# Shaping a nanobody against a phenol degradation protein

The target was phenol degradation protein meta, from Pseudomonadota, and the sequence used may represent a single domain of it.

Target sequence: MNANVNANVDLGLLNATYVFATPVLGGQASTSLIGIYGANTTSLNGLVTGTLALPGGASIPFSRADSISDSVTGFGDLIPQFALRWNAGVNNYMTYITGDIPVGAYQSTRLANIGLGHGTIDAGGGYTYFNPQTGHELSGVLGFTYNFKNTDTQYQSGVDMHFDWGASQFLTKQVQVGLVGYVYKQLGCDSGSGDRIGCFRSQVAAAGPQVGFIFPVGDMQGYLNLKAYKEFAAENRPEGWNAWVTFVISPAAPPPAVTPTKHIITK

The site combined strand residues, including Phe130, Glu137 and Phe170, with loops carrying Pro132 and Lys173. It therefore offered both nonpolar surface and charged partners. The binder was a nanobody, numbered here sequentially along its chain.

Starting nanobody: QVQLVESGGGLVQAGGSLRLSCAASGSTFTFFSEGWYRQAPGKQRELVAAIYIRGRTEYADSVKGRFTLSRDNAKNTVYLQMNSLKPEDTAVYYCNVGGYEDYWGQGTQVTVSS

Co-folded model of the target and the binder:
């Protein structure tokens, strides 16, 4: 049996962030809430071959090609986040905890969903080298996700690791160019009474270009980032590409460091 | 080509204030830093204040709390507000923009009398 899965996902994310004035553990604390709205179109194409047994012991060969497609548009999950950041010259450190509140559009019987169907907790930390005199920037964020069981399917994905990196060079005080990438790897086995595939561990890596633009918006600072990823080295999951447009508006504070990419939304 | 025109220097009594201006003509699009350096007779040129990529600022320890750097984007002008001036602040003040190439103004004399 040969089968192909194709998914096209378009998402809009709105991130509202509050930065606390009072230091926490010597760092700048912030809290965020991310809302998701989008569309997912997923299709499954297959060719099935075999033999059909007839009464009396005879058999005949058959061959069938078929496709199934599904589409959904709606709201995804809510993603709260808490972060701490420290700055020491060119060195910037961060730690975070985030989660996924599974309130998004999800039905376990559909091919296409926007919500995960289950909650998560994710925590990790990161480092950014940024020299504002030379324009060199290098970032990495490492995180680990615990997936709660999907109560509709009784399936629980194992713990996963994700690492996001970025490197860039400012060409001007307003324009930066560079590379981005990520690695996703499931570390623990899948489980739950709905797990019929045993220890299923997925992974993928990706890399691609980025460009960023810093500009004033009235009394505030704007930041526009474009990036694209080509996935490779995938195991036990689809391999594809994705592209992002990010717009940030903030008080005249430093633009955000490279943040974790939530590339597992379509899993 | 970038030309930097400084103004606002002069003679002032200790404890007084001056505001230096640096107007840029031409494109400053490729610069990472904008700011002020100073050089007293017989001394090396030293940074006074600078603003860098993403608005990161740096001030010399000797001027922190007394000098303030600001920028007017519409006029393409950088200002240095100098308060509580001391005789040790006497120097030629140079406007600088830098990145892959550096450009300097002609310098403006600031003299603080006791």
């Amino acid at each position: 049996m040969n089968a192909n899965v194709n998914a096209n996902v378009d998402l809009g994310l709105l991130n509202a962030t509050y930065v606390f004035a009072t230091p926490v553990l010597g760092g700048q604390a912030s809290t965020s809430l991310i809302g998701i709205y989008g569309a997912n179109t997923t299709s499954l194409n297959g060719l099935v071959t075999g033999t059909l047994a007839l009464p009396g012991g005879a058999s005949i060969p058959f061959s069938r090609a078929d496709s199934i497609s599904d589409s959904v548009t709606g709201f995804g999950d809510l993603i709260p986040q808490f972060a701490l950041r420290w700055n020491a010259g060119v060195n910037n450190y961060m730690t975070y905890i985030t989660g996924d509140i599974p309130v998004g559009a999800y039905q376990s019987t559909r091919l296409a969903n926007i919500g995960l169907g289950h909650g998560t907790i994710d925590a990790g930390g990161g480092y950014t080298y940024f020299n504002p005199q030379t324009g060199h920037e290098l970032s990495g964020v490492l995180g680990f996700t615990y997936n709660f069981k999907n109560t509709d399917t009784q399936y629980q994905s194992g713990v996963d690791m994700h690492f996001d990196w970025g490197a860039s060079q400012f060409l001007t005080k307003q324009v930066q160019v560079g590379l981005v990438g990520y690695v996703y790897k499931q570390l623990g086995c899948d489980s739950g009474s709905g797990d019929r595939i045993g220890c299923f561990r997925s992974q993928v890596a990706a890399a691609g270009p980025q460009v960023g633009f810093i500009f004033p918006v009235g009394d505030m600072q704007g930041y526009l980032n474009l990036k694209a990823y080509k996935e490779f080295a995938a195991e036990n999951r689809p391999e594809g590409w994705n592209a992002w447009v990010t717009f940030v508006i903030s008080p005249a504070a430093p633009p955000p460091a490279v943040t974790p990419t939530k590339h597992i939304i379509t899993k | 080509q970038v030309q930097l025109v400084e103004s606002g220097g002069g003679l002032v009594q200790a404890g007084g204030s001056l505001r230096l201006s640096c107007a840029a003509s031409g494109s400053t699009f490729t610069f990472f830093s904008e700011g002020w350096y100073r050089q007293a007779p017989g001394k090396q040129r030293e940074l006074v204040a600078a603003i860098y990529i993403r608005g990161r600022t740096e001030y010399a320890d000797s001027v922190k709390g007394r000098f303030t750097l600001s920028r007017d984007n519409a006029k393409n002008t950088v200002y240095l507000q100098m308060n509580s001036l001391k005789p040790e602040d006497t120097a030629v003040y140079y406007c600088n923009v830098g990145g892959y190439e550096d450009y300097w103004g002609q310098g403006t004399q600031v003299t603080v009398s006791s």

Initially, the nanobody's CDR1 loop lay against target residues 170 to 174, CDR2 covered Phe130 and Pro132, and CDR3 reached the target's Phe170 backbone. Each design was compared with the reference, meaning the best design up to that point. All structures and effects on binding were computed, and none was tested experimentally.

## CDR2 and the Pro132 loop

Changing the binder's Tyr52 to Leu and Ile53 to Leu was worth a look, because it improved predicted binding. Leu52 rested against the target's Pro132 and Gln133, as tyrosine had, suggesting that the ring was dispensable. Leu53 kept isoleucine's packing against Pro132 and Phe170, had less contact with Phe130 and Lys173, and gained a backbone hydrogen bond to Pro132. The loop may have seated better, though neither mutation could be credited alone. Both were carried into the new reference.

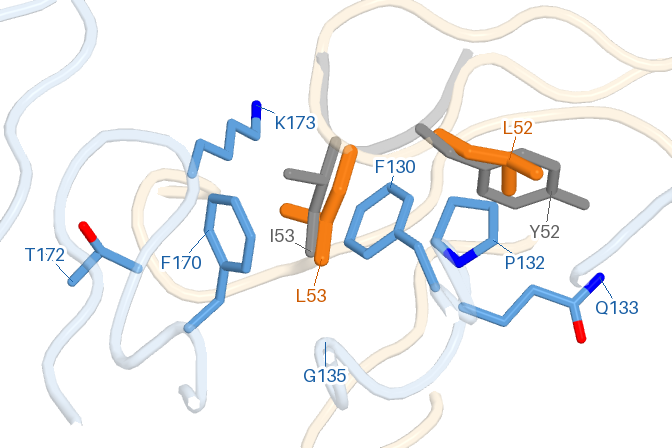
Tyr52 to Leu and Ile53 to Leu near target Phe130, Pro132, Gln133 and Phe170, with old side chains gray, new ones orange and target residues blue. Dashes in these pictures mark polar contacts in a single prediction; the text goes by what most predictions agree on, which may be fewer bonds.

With Arg56 to Lys in CDR2, the binder was expected to bind far less avidly. Arginine had lain against the target's Pro132 and hydrogen-bonded to the Gly89 backbone, whereas the lysine variant had no reliable placement. Lysine preserves the charge, so arginine's reach or flat guanidinium group probably mattered. Arg56 stayed.

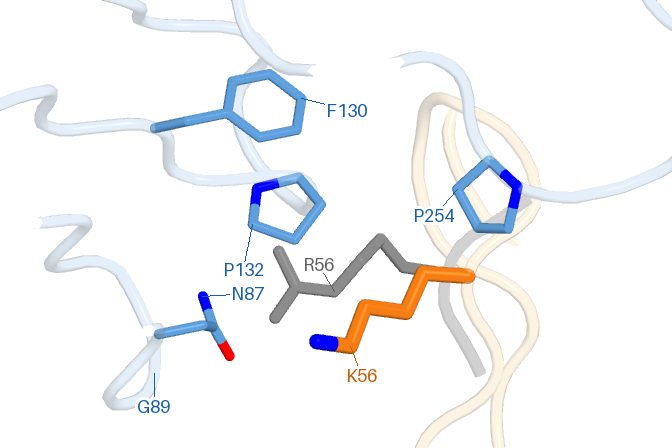
Arg56 to Lys, overlaid on the reference pose, near target Asn87, Gly89, Phe130 and Pro132.

## CDR1, CDR2 and the surface around Lys173

Introducing Phe31 to Trp in CDR1 left predicted binding about the same. Both rings merely grazed the target's Lys173, so the extra bulk apparently had little to engage. Nearby, the binder's Phe29 lost its packing against target Gln174. The mutation was not kept.

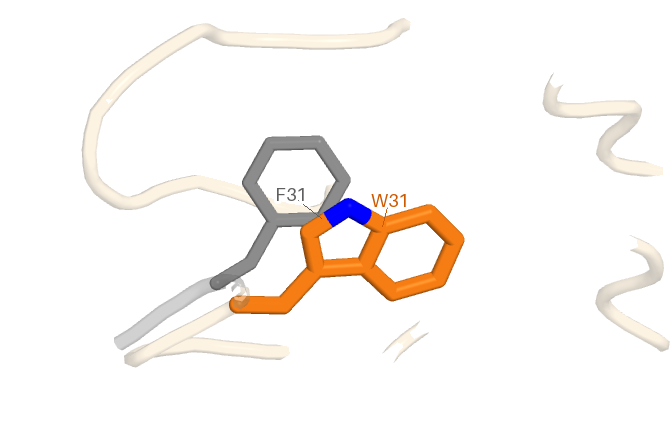
Phe31 to Trp, with no target residue near enough to be drawn.

The binder bearing Phe29 to Ser in CDR1 and Leu53 to Glu in CDR2 fell far below the reference in the predictions. Phe29 had packed against the target's Thr172 and Gln174 and shared a backbone hydrogen bond with Lys173. The variant could not be placed with confidence. Burying a carboxylate against target Pro132 and Phe170, where Leu53 had sat, was plausibly costly, but serine's part could not be separated. Both were discarded.

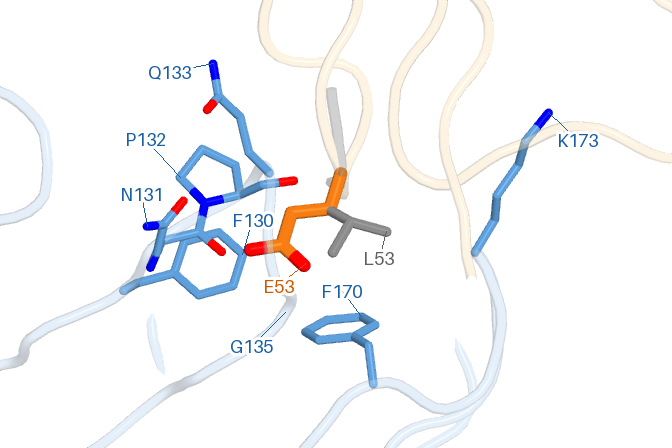
Leu53 to Glu, overlaid on the reference pose, among target Phe130, Pro132, Phe170 and Lys173.

Pairing Leu53 to Phe with Gly55 to Thr in CDR2 sharply impaired predicted binding. No dependable pose emerged. Phenylalanine may have crowded the space by the target's Pro132 and Phe170. Alternatively, although Gly55 had no lasting target contact, the loop may have needed glycine's backbone freedom. The reference stood.

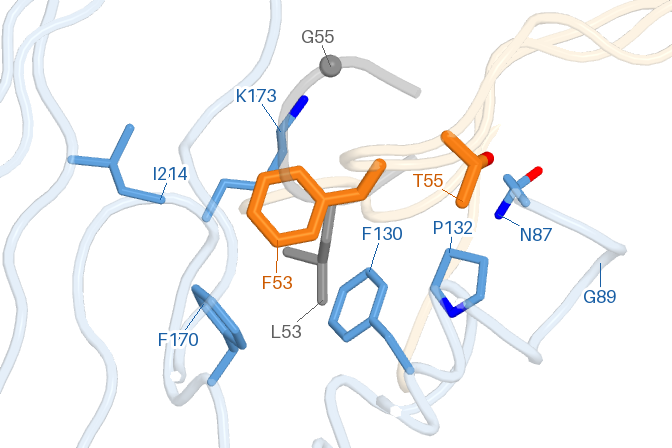
Leu53 to Phe and Gly55 to Thr near target Gly89, Phe130, Pro132 and Phe170.

## CDR3 beside Gln169

With Tyr100 to Thr, the binder was predicted to bind much as before. Tyrosine had hydrogen-bonded to the target's Gln169 and to the Phe170 backbone, while threonine made no consistent contact. Those bonds evidently offered little net benefit, as often happens when water can satisfy the same groups. Threonine was not adopted.

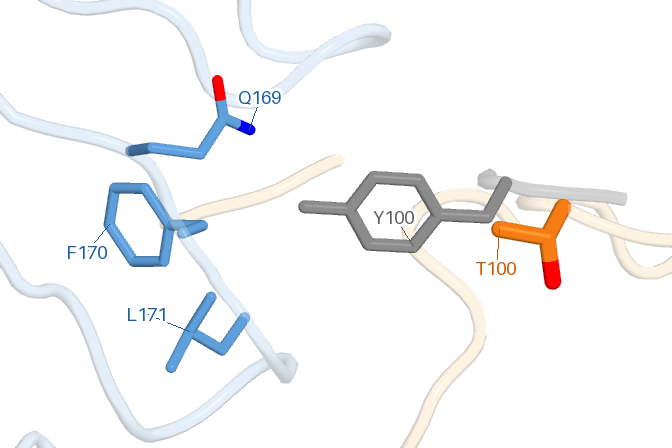
Tyr100 to Thr beside target Gln169, Phe170 and Leu171.

## The nonpolar patch around Phe170

Introducing Leu53 to Val in CDR2 lowered predicted binding dramatically. Leucine had packed against the target's Pro132 and Phe170 and made a backbone hydrogen bond to Pro132, but with valine no convincing complex formed in the model. The starting isoleucine, also branched next to the backbone, had supported a pose, so valine was probably too short to fill the space. Leu53 remained.

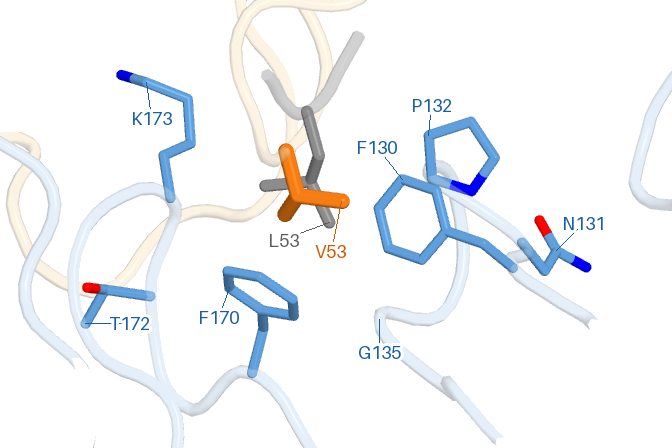
Leu53 to Val among target Phe130, Pro132, Phe170 and Lys173.

The binder bearing Leu53 to Arg and Arg54 to Met underperformed the reference by a wide computed margin. Arg54 had packed against the target's Phe130 and Phe170, formed a salt bridge with Glu137 and hydrogen-bonded to Gln176. Methionine could not replace those polar links, and Arg53 brought charge to a largely nonpolar spot. Either might explain why the variant lacked a credible pose, and neither was retained.

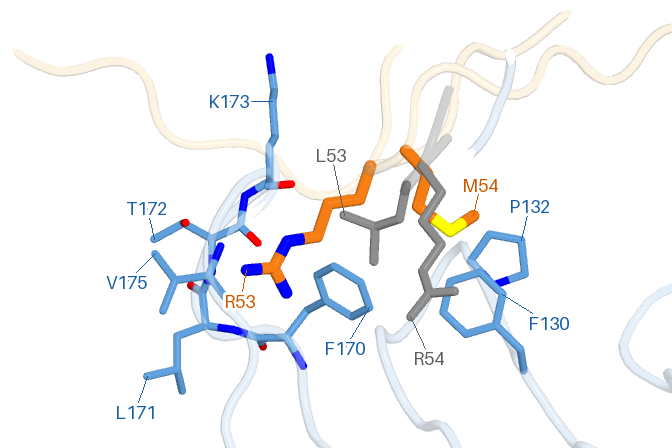
Leu53 to Arg and Arg54 to Met, overlaid on the reference pose, near target Phe130, Pro132, Phe170 and Lys173.

Phe32 to Tyr in CDR1 severely weakened modeled binding. Phenylalanine had nestled against the target's Thr134, Phe170 and Thr172, while the tyrosine variant's position was uncertain. The only addition was a hydroxyl, which likely found too little room or no hydrogen-bonding partner. The reference kept Phe32.

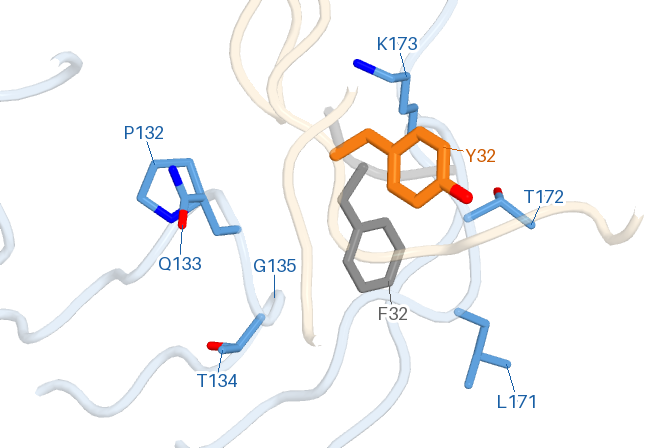
Phe32 to Tyr near target Thr134, Gly135, Leu171 and Thr172.

## CDR1 along the Lys173 loop

With Phe29 to Asp, the binder was expected to bind more avidly. Aspartate gave up the ring's packing against the target's Thr172 and Gln174 but preserved the backbone hydrogen bond to Lys173. A small acidic side chain may have suited this polar, positively charged loop, although no new salt bridge appeared to confirm that. This design became the reference.

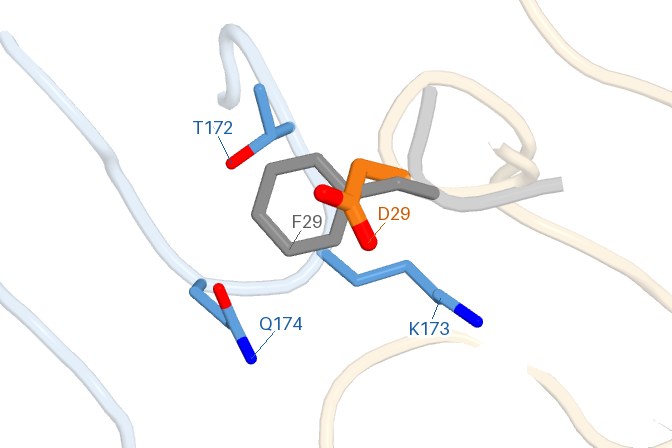
Phe29 to Asp beside target Thr172, Lys173 and Gln174.

Introducing Asp29 to Tyr lowered predicted binding. The backbone hydrogen bond to the target's Lys173 survived, but tyrosine added no packing, and the binder's Phe32 lost touch with target Leu171. Both aromatic residues had now trailed aspartate, suggesting that bulk or the missing charge was a drawback here. Asp29 stayed.

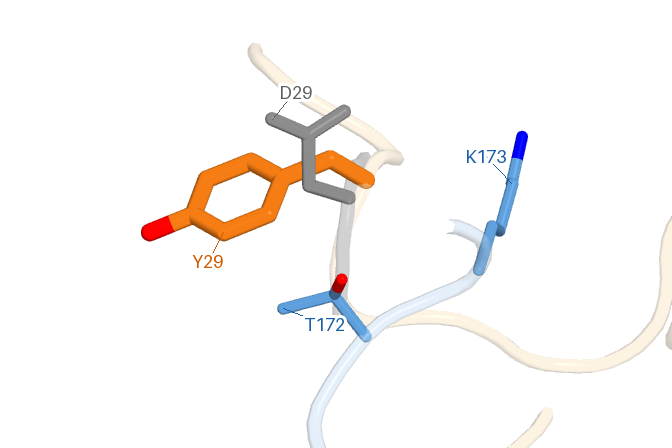
Asp29 to Tyr beside target Thr172 and Lys173.

## CDR3 and the polar contacts around the patch

The binder bearing Tyr100 to Gly outperformed the reference in the predictions. Glycine surrendered the hydrogen bonds to the target's Gln169 and Phe170 and made no stable contact itself. Elsewhere, the binder's Asp29 gained a hydrogen bond to target Gln174, and its Glu34 packed against Lys173. Threonine had shed the same bonds without benefit in an earlier background, so glycine's tiny size or flexibility perhaps let CDR1 settle closer. Gly100 joined the reference.

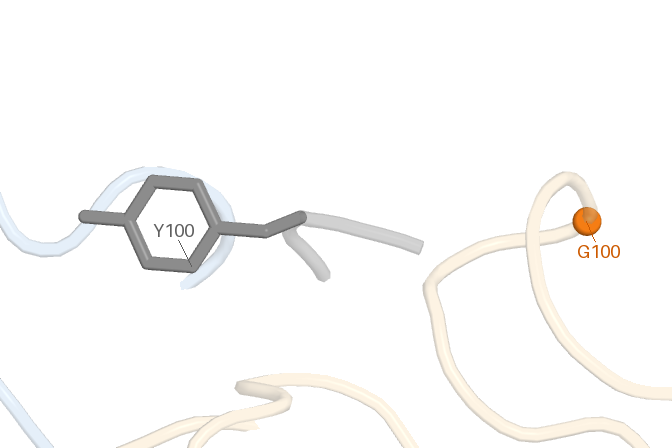
Tyr100 to Gly, with the previous binder overlaid on the new pose and no target residue near enough to be drawn.

Combining Asp29 to Leu with Arg54 to Phe greatly impaired predicted binding. Leu29 kept the backbone bond to the target's Lys173 and still touched Gln174, but lost the hydrogen bond to it. Phe54 packed against target Phe130, Phe170 and Ile214 while forfeiting the links to Glu137 and Gln176. The binder's Glu34 also stopped packing against Lys173. Nonpolar contact seemed a poor substitute for these polar interactions, though each mutation's share was unknown. Both were dropped.

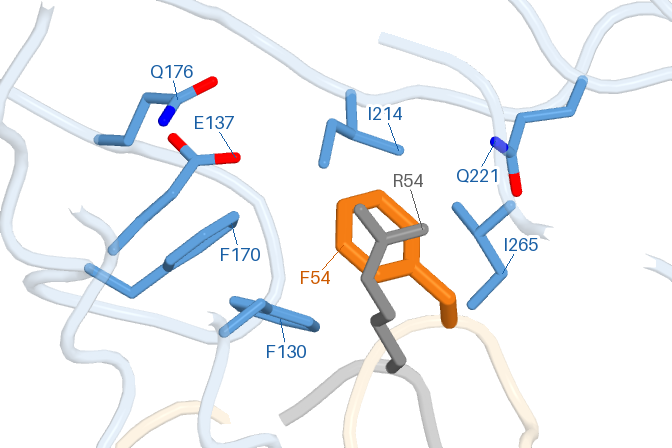
Arg54 to Phe among target Phe130, Glu137, Phe170, Gln176 and Ile214.

With Glu58 to Thr in CDR2, the binder was expected to bind about as before. Glutamate had only brushed the target's Gln133, and threonine made no persistent contact, consistent with a peripheral position. The binder's Phe32 and Leu53 lost packing against target Gly135 and Phe130, respectively, at no evident cost. Glu58 was retained.

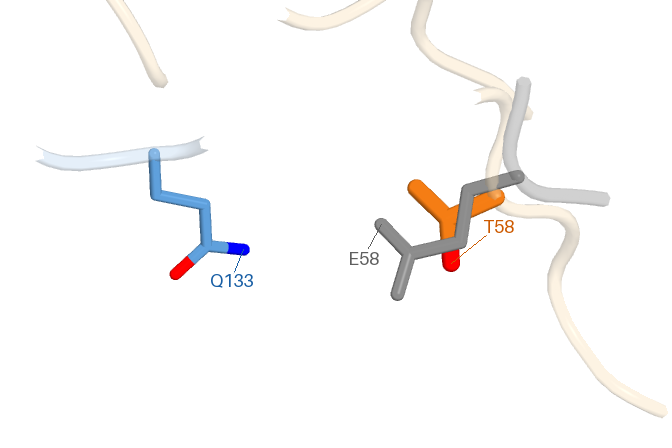
Glu58 to Thr beside target Gln133.

## What the site favored

The best design carried Phe29 to Asp, Tyr52 to Leu, Ile53 to Leu and Tyr100 to Gly. Its predicted binding was far better than the starting nanobody's, with moderate confidence in the modeled interface.

Best design: QVQLVESGGGLVQAGGSLRLSCAASGSTDTFFSEGWYRQAPGKQRELVAAILLRGRTEYADSVKGRFTLSRDNAKNTVYLQMNSLKPEDTAVYYCNVGGGEDYWGQGTQVTVSS

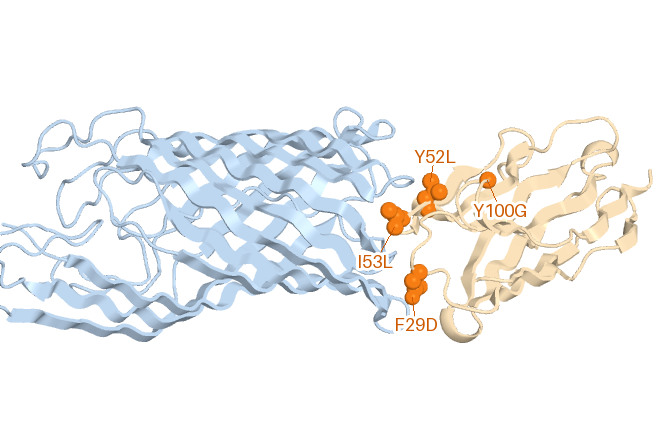
The whole final complex, with the target pale blue, the binder pale orange and side chains that differ from the start as orange spheres.

The predictions favored a closely fitted nonpolar core, with the binder's Phe32 and Leu53 against the target's Pro132 to Gly135 stretch and Phe170, and Leu52 alongside. Around it, they favored binder Arg54 reaching target Glu137 and Gln176, Arg56 lying on Pro132, and Asp29 bonding to the Lys173 loop, where Glu34 supplied a salt bridge. Glycine did best at binder position 100, while positions 31 and 58 were indifferent to the substitutions tried.

The modeled results argued against a hydroxyl on the binder's Phe32, a shorter side chain at 53, lysine at 56 and an aromatic ring at 29. Charged or bulkier residues at 53 and the removal of Arg54 also looked risky, although that evidence came only from paired mutations.